The target was holo-[acyl-carrier-protein] synthase from Clostridium, an enzyme that attaches the phosphopantetheine arm to acyl carrier protein. Its binding site lay on beta strands, where hydrophobic side chains sat among serines and charged residues.

Target sequence: MINFTNEIEYKNKIYLGIDTETVSRIQKLNNDLGEHFLRYIYTNKELEIYKENKTSIGYLACIFSMKESISKLLGTGIVGIKWTHISIEYDKNKSETINLYQSGLNRFKDIGGKKIYSSFSFFGEEVITIAISE

Starting minibinder, 70 residues: MRRRYEVPLAGFVVRNNETLKIEREGRTIIVEINPEEDTLRVKYTRPDGNSVLYTYDLKTKELSPIKRIA

A model of the two together, with the target as the first chain:
């Protein structure tokens, strides 16, 4: 039996990322950089959903912030992971699906991650995103 | 075996019965783990006092509230 002072440290780590973003900041990046910004940050699938659903810049801001939150969860921040190696797909009838590729997937495996749970909230033009994994 | 939880955040690690408070630009994030309830709570509060509380149930693996983009 392991007591308080001699507990073997086991992996009950919970990885957490939290980020906020504003719609106006994403709007400005899109206005200033256009397709360079969009292609750098978003996957083709994310952009298809944006165009097909006639979604607002709020959708882009939410995805942007969620990728930041996931990168913090992975322990690298976004500088350590290519933006398009994180893919967030929203199905109208289901919660979002998060797919990780290449450097993102490798980091997730390194931390022993099993599944990413996520949520977000809007306060006017500000979005807060949260990502959690065990 | 007793569960021990660790949550790395902003260069700190939140452990059982610990509370981490991060304040930036009038915004507050409070993170705490309650091992007796098996919950991780994250409260975000804006400068105007509006807030959201996220609760992750460590047993059922359920995060609330859940939102979907319409």
């Amino acid at each position: 039996m392991i007591n308080f002072t001699n507990e073997i440290e086991y992996k009950n780590k919970i990885y957490l990322g939290i980020d906020t973003e504003t719609v106006s900041r994403i709007q400005k990046l899109n206005n200033d950089l256009g397709e360079h910004f969009l292609r750098y940050i978003y996957t083709n699938k994310e952009l298809e959903i944006y165009k097909e659903n006639k979604t607002s810049i709020g959708y882009l801001a939410c995805i942007f912030s969620m990728k930041e939150s996931i990168s913090k969860l992975l322990g690298t921040g976004i500088v350590g992971i290519k933006w398009t190696h994180i893919s967030i797909e929203y199905d109208k009838n289901k919660s979002e699906t998060i797919n990780l590729y290449q450097s993102g997937l490798n980091r997730f495996k390194d931390i022993g991650g099993k599944k990413i749970y996520s949520s977000f909230s809007f306060f006017g033009e500000e979005v807060i995103t949260i990502a959690i994994s065990e | 075996m007793r569960r021990r939880y660790e949550v790395p955040l902003a260069g700190f690690v939140v452990r059982n019965n610990e509370t981490l408070k991060i304040e930036r630009e009038g915004r507050t994030i409070i993170v705490e783990i309650n091992p007796e309830e098996d919950t991780l709570r994250v409260k975000y509060t804006r400068p105007d006092g509006n807030s959201v509380l996220y609760t992750y149930d460590l047993k059922t693996k359920e995060l609330s509230p859940i939102k979907r983009i319409a």

All structures and effects here came from computational prediction, and none was confirmed by experiment. Each candidate was compared with the reference, the best design up to that point. Labels such as L16 denote target residues, while binder residues go by position.

## Candidate 1

We begin with Y to F at position 54, where the tyrosine packed against S119 and I130 and hydrogen-bonded to S121. Predicted affinity was higher, and this became the reference. The binder shifted, and the phenylalanine added contacts with F120 and I128. Hydrophobic packing apparently mattered more here than the hydroxyl's bonds.

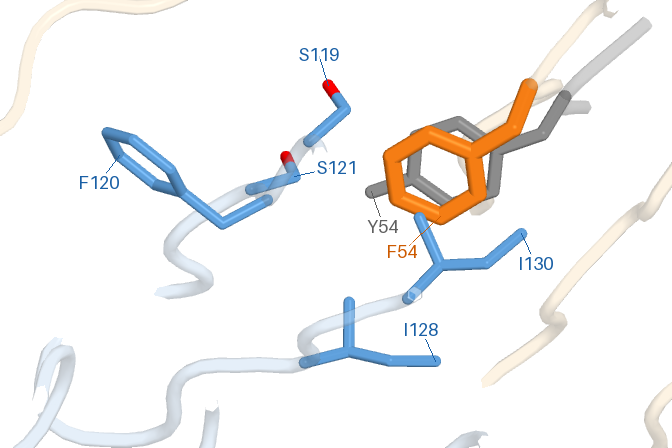
Y to F at position 54 near S119, F120, S121, I128 and I130, with the old side chain gray, the new orange and target residues blue. Each close-up shows one of several predicted models, with close polar atoms joined by dashes; some don't hold up in repeat predictions, and the text doesn't count them.

## Candidate 2

Next came P to A at position 8, F to Y at 12 and A to V at 70. The first two had only grazed the target, while the alanine rested on Y59. The set was predicted to be neutral and was dropped. Position 8 gained backbone bonds to I14 and L16, the tyrosine made no lasting contact, and the valine added I49 and Y90, all without net benefit.

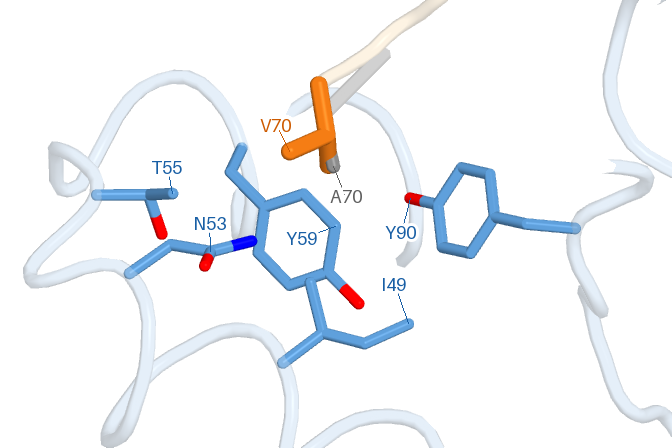
A to V at position 70, with I49, Y59 and Y90.

## Candidate 3

This candidate combined N to T at position 50, L to I at 63 and P to G at 65. The original residues met F123, Y117 through S119, and S119, respectively. It was far inferior by the score. The threonine and isoleucine kept their partners, but the glycine lost its hold, and other contacts with F120 and F123 disappeared as the binder moved. Glycine's flexibility may have loosened the strand.

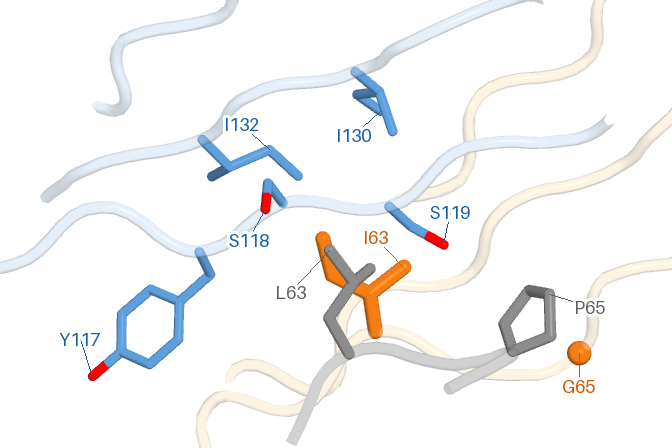
L to I at position 63 and P to G at 65, beside Y117 through S119.

## Candidate 4

The substitutions were G to N at position 11, Y to E at 56 and L to V at 58. The glycine had a backbone bond to K72, the tyrosine lay against Y117, I132 and E134, and the leucine touched I14. Predicted affinity was much lower, and the binder could not be placed reliably. One possible cause was putting a negative charge beside E134.

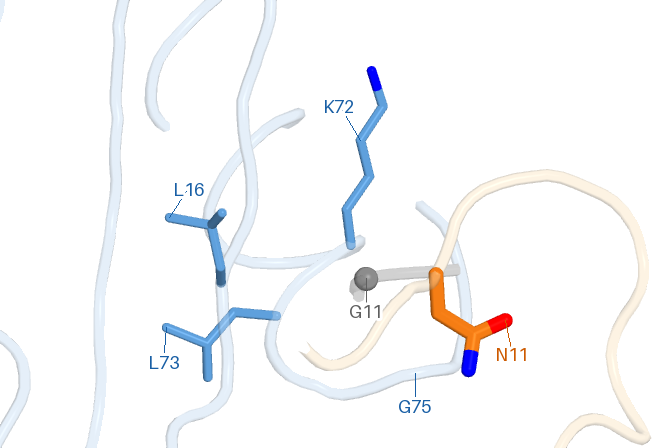
G to N at position 11, with L16, K72, L73 and G75.

## Candidate 5

Here we had R to E at position 4, Y to F at 56 and P to K at 65. The arginine had no stable partner, the tyrosine hydrogen-bonded to E134, and the proline's backbone bonded to S119. The combination was predicted to be beneficial and became the reference.

In a shifted pose, the glutamate formed backbone bonds with N12, despite the like charge of nearby E9. The phenylalanine stayed on Y117 and I132, while the lysines at 65 and 67 bonded to the backbone of F120 and F122. Better strand pairing may have helped, though no substitution was isolated.

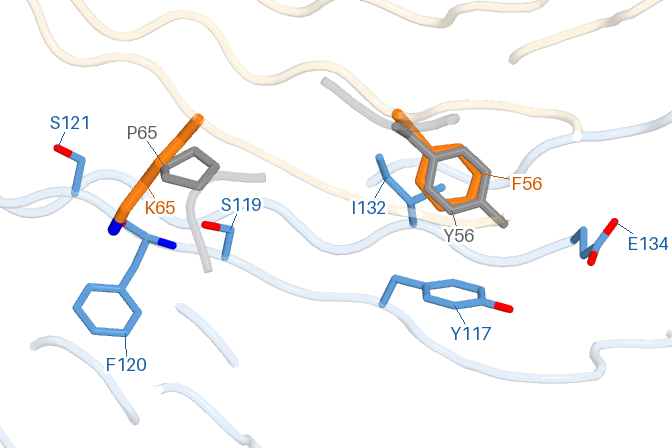
Y to F at position 56 and P to K at 65, with Y117, F120, I132 and E134.

## Candidate 6

L to N at position 9 came with Y to K at 44 and F to L at 56. The leucine had touched L16, the tyrosine T20, F123, E126 and I128, and the phenylalanine Y117 and I132. Predicted affinity fell sharply. Position 56 kept its partners, but the asparagine left L16, the lysine lay against I18 and I128, and the first strand lost backbone bonds. Polar groups probably suited this hydrophobic patch poorly.

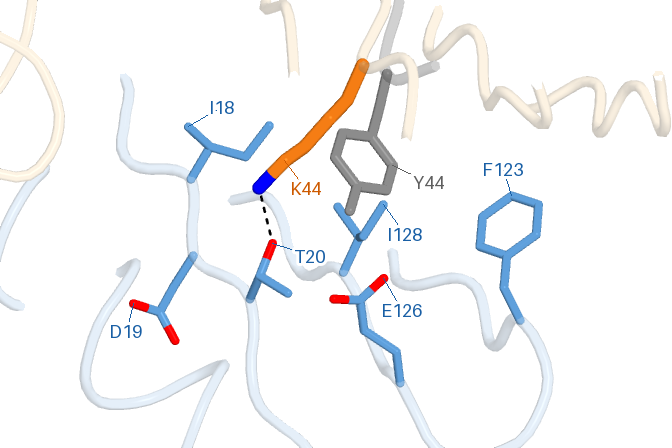
Y to K at position 44, among I18, T20, F123, E126 and I128.

## Candidate 7

Then came Y to M at position 5, L to Y at 63 and K to L at 67. These positions had contacted N12, Y117 through S119 plus I132, and F122 and F123, respectively. The candidate was inferior by the score. The new tyrosine added I130 and the leucine kept only F123, while the methionine turned up beside T20 and E126. That displacement of the first strand likely outweighed any added packing.

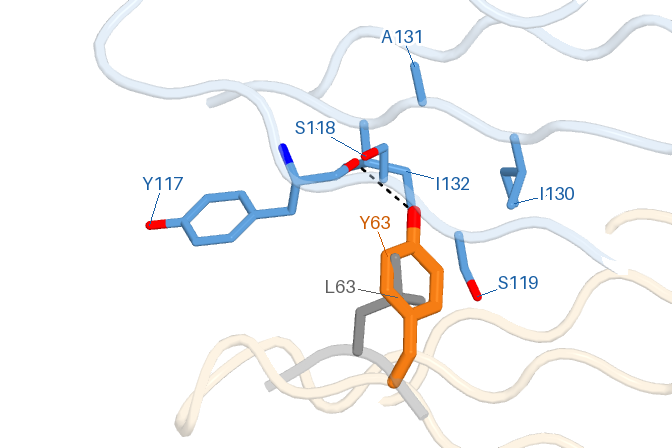
L to Y at position 63, with Y117 through S119, I130 and I132.

## Candidate 8

This one carried P to L at position 8, I to R at 66 and K to V at 67. The proline brushed I14 and L16, the isoleucine had no regular partner, and the lysine met F122 and F123. Predicted affinity was essentially unchanged, so the reference stood. The leucine packed against K13 and Y15 and made backbone bonds to I14 and L16, which proline, lacking an amide hydrogen, cannot fully supply. The valine lost the F122 bond, and the arginine found no partner.

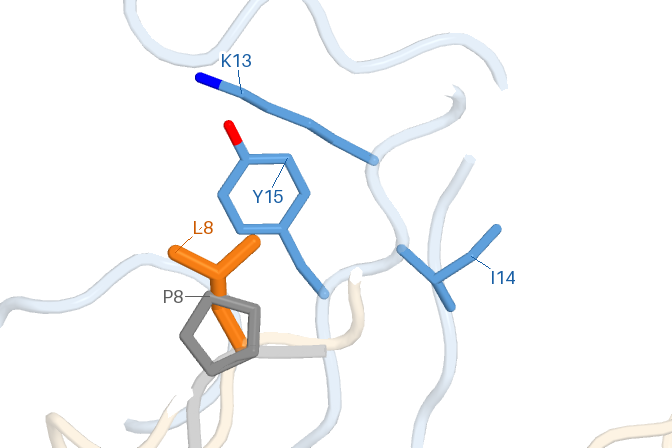
P to L at position 8, beside K13, I14 and Y15.

## Candidate 9

P to L at position 8 returned, with L to F at 9 and Y to V at 44. The proline had skimmed the target, the leucine touched L16, and the tyrosine spanned T20, F123, E126 and I128. This was superior by the score and became the reference. Position 8 again paired with the target strand, the phenylalanine covered L16 and I18, and the valine met I18 and I128. Since leucine at 8 had appeared in a neutral set, packing around I18 was a plausible source of the gain.

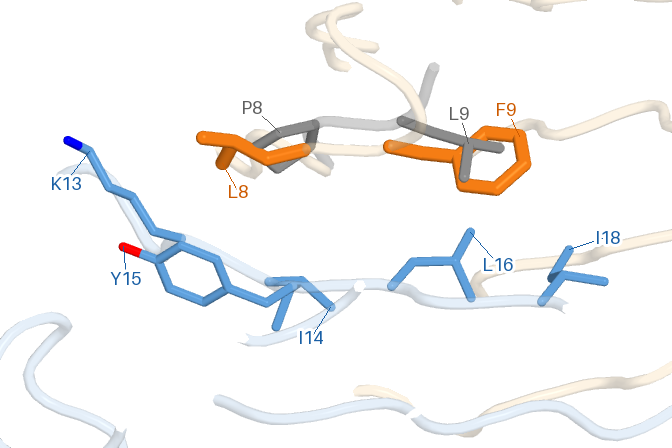
P to L at position 8 and L to F at 9, along K13 through L16 and I18.

## Candidate 10

We move to R to Y at position 27, T to I at 45 and I to E at 66. Only the arginine had engaged the target, touching T20 and forming a salt bridge with E126. The predicted effect was neutral, and the reference remained. The tyrosine kept both partners, its hydrogen bond perhaps replacing the salt bridge, while the others stayed out of contact.

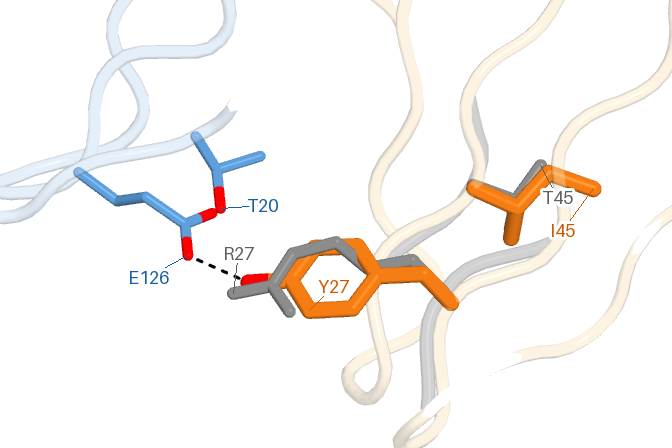
R to Y at position 27 and T to I at 45, with T20 and E126.

## Candidate 11

The changes were E to R at position 4, F to L at 9 and R to D at 46. The glutamate met K11 and N12, the phenylalanine L16 and I18, and the arginine F123, I128 and E126. Together they were predicted to be deleterious. Position 4 gained a salt bridge with E9, but position 9 lost I18, and the aspartate gave up the E126 salt bridge and most packing. Those losses probably dominated.

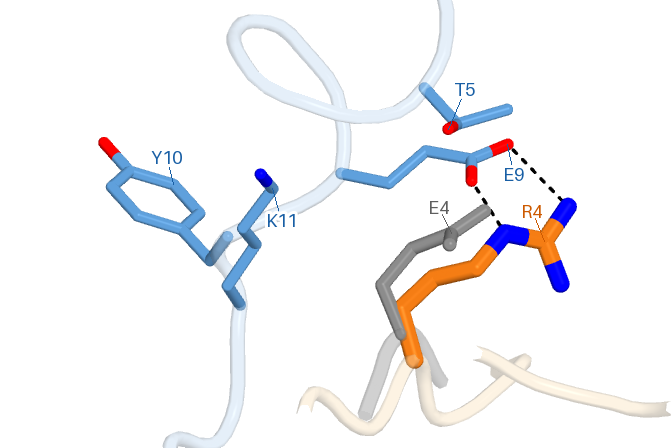
E to R at position 4, near E9, Y10 and K11.

## Candidate 12

A single substitution, K to N at position 67, replaced a residue that bonded to the F122 backbone and lay against F123. It scored level with the reference and was not kept. The asparagine retained F123 and bonded to S121, apparently an even trade.

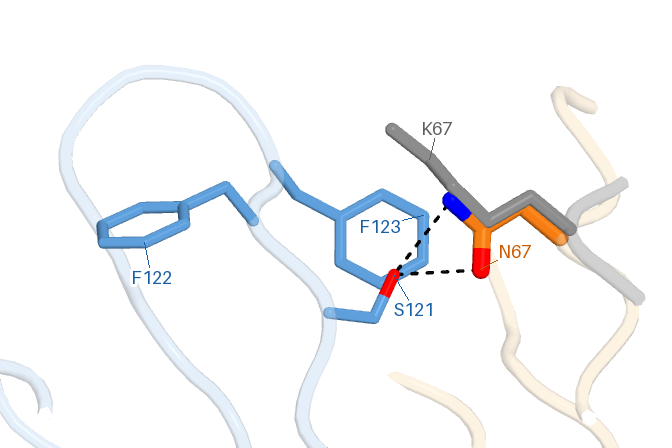
K to N at position 67, beside S121, F122 and F123.

## Candidate 13

Glutamine entered three times: E to Q at position 4, R to Q at 27 and S to Q at 51. The old residues met K11 and N12, met T20 and E126, and grazed F123, respectively. Predicted affinity hardly moved, leaving the reference in place. Position 4 stayed paired with N12, position 51 remained marginal, and position 27 bonded to T20, suggesting that its salt bridge was dispensable.

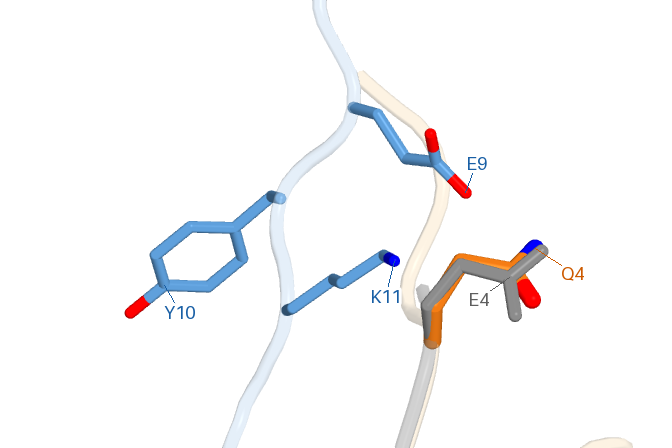
E to Q at position 4, with E9, Y10 and K11.

## Candidate 14

Next were I to W at position 29, L to W at 40 and K to Q at 61. The isoleucine brushed I18, the leucine touched I132, and the lysine lay on Y117 and formed a salt bridge with E134. The set was predicted to be strongly deleterious. The tryptophans reached T20, E126 and I14, the glutamine kept only Y117, and the first strand lost contacts as the binder shifted. Excess bulk, the missing salt bridge or both could have been responsible.

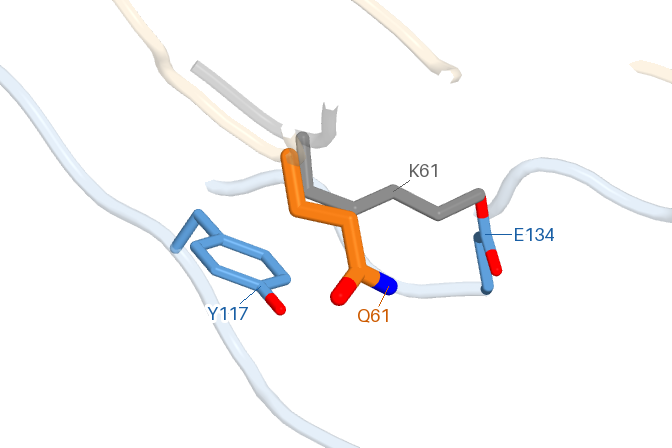
K to Q at position 61, with Y117 and E134.

## Candidate 15

M to S at position 1 joined R to Y at 27 and K to V at 67. The methionine was unengaged, the arginine met T20 and E126, and the lysine met F122 and F123. By the score this was a tie, and nothing was carried forward. The serine stayed free, the tyrosine kept both partners and the valine kept F123, consistent with tolerance at these positions.

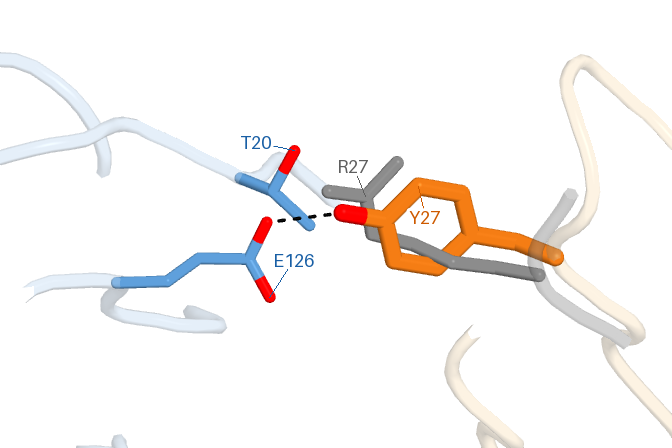
R to Y at position 27, beside T20 and E126.

## Candidate 16

This candidate had L to K at position 8, D to E at 38 and T to V at 39. Only the leucine had contacted the target, along K13 through L16. The set was predicted to be neutral and was left behind. Despite the like charge of K13, the lysine preserved the backbone bonds and Y15 contact, so side-chain identity seemed secondary here. The other two stayed off the interface.

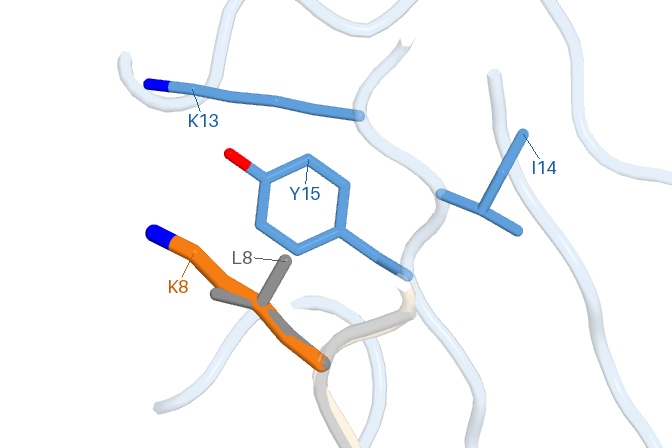
L to K at position 8, near K13, I14 and Y15.

## Candidate 17

Here R to S at position 3 accompanied F to V at 56 and K to I at 61. The arginine had no settled contact, the phenylalanine covered Y117 and I132, and the lysine met Y117 and E134. Predicted affinity was far lower. The serine only grazed N12, the valine lost Y117, and the isoleucine kept its neighbors but could form no salt bridge. Losing the ring, the charge or both probably weakened this corner.

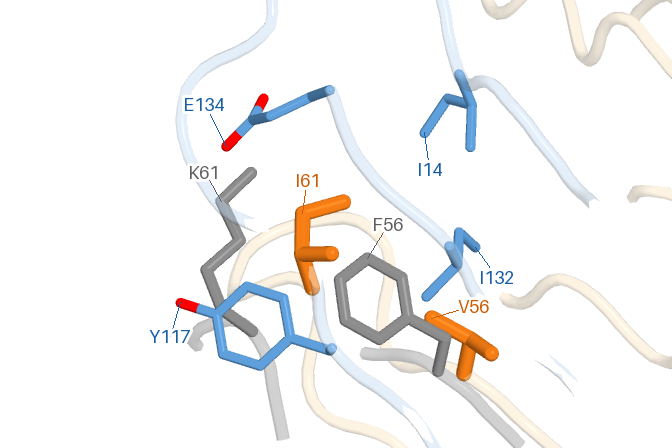
F to V at position 56 and K to I at 61, with Y117, I132 and E134.

## Candidate 18

K to L at position 65 replaced a residue bonded to the F120 backbone. Predicted affinity was about the same, and the reference held. The leucine only brushed S119 through S121, so that bond appeared unnecessary, or was offset by new packing from positions 42 and 54.

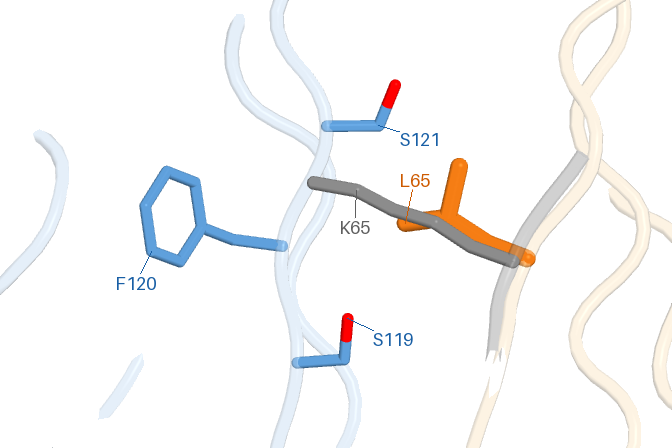
K to L at position 65, beside S119, F120 and S121.

## What the predictions favored

The best design was candidate 9, which included the substitutions of candidates 1 and 5. Its interface was modelled with confidence, and its predicted affinity was far higher than the starting design's.

Final sequence: MRREYEVLFAGFVVRNNETLKIEREGRTIIVEINPEEDTLRVKVTRPDGNSVLFTFDLKTKELSKIKRIA

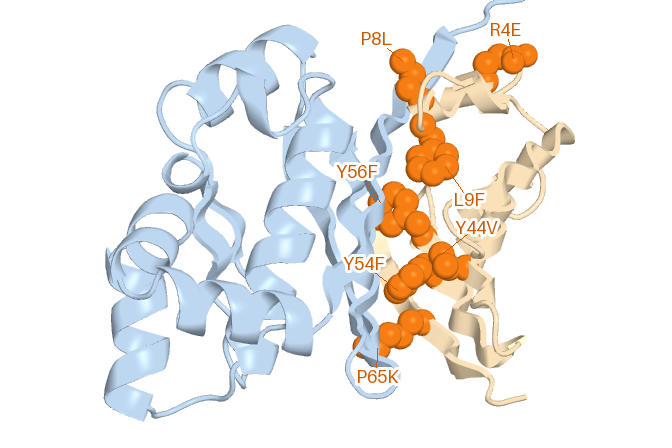
The final complex, with the target pale blue, the binder pale orange and side chains differing from the start as orange spheres.

The predictions favored a first strand whose positions 4, 6 and 8 paired through the backbone with N12, I14 and L16. Beside it, they favored hydrophobic cover: phenylalanine at 9 over L16 and I18, valine at 44 against I18 and I128, phenylalanine at 54 over F120 and I130, and phenylalanine at 56 on Y117 and I132. At the margins, they favored keeping positive side chains at 46 and 61, facing E126 and E134. Positions 8, 27, 65 and 67 accepted some variety.

The features to avoid were inferred from combined substitutions, so they remained tentative. They were polar or charged residues at 9 and 44, nonaromatic residues at 56, loss of the positive charge at 46 or 61, tryptophans at 29 and 40, glycine at 65, and changes that pulled the first strand away from its partner.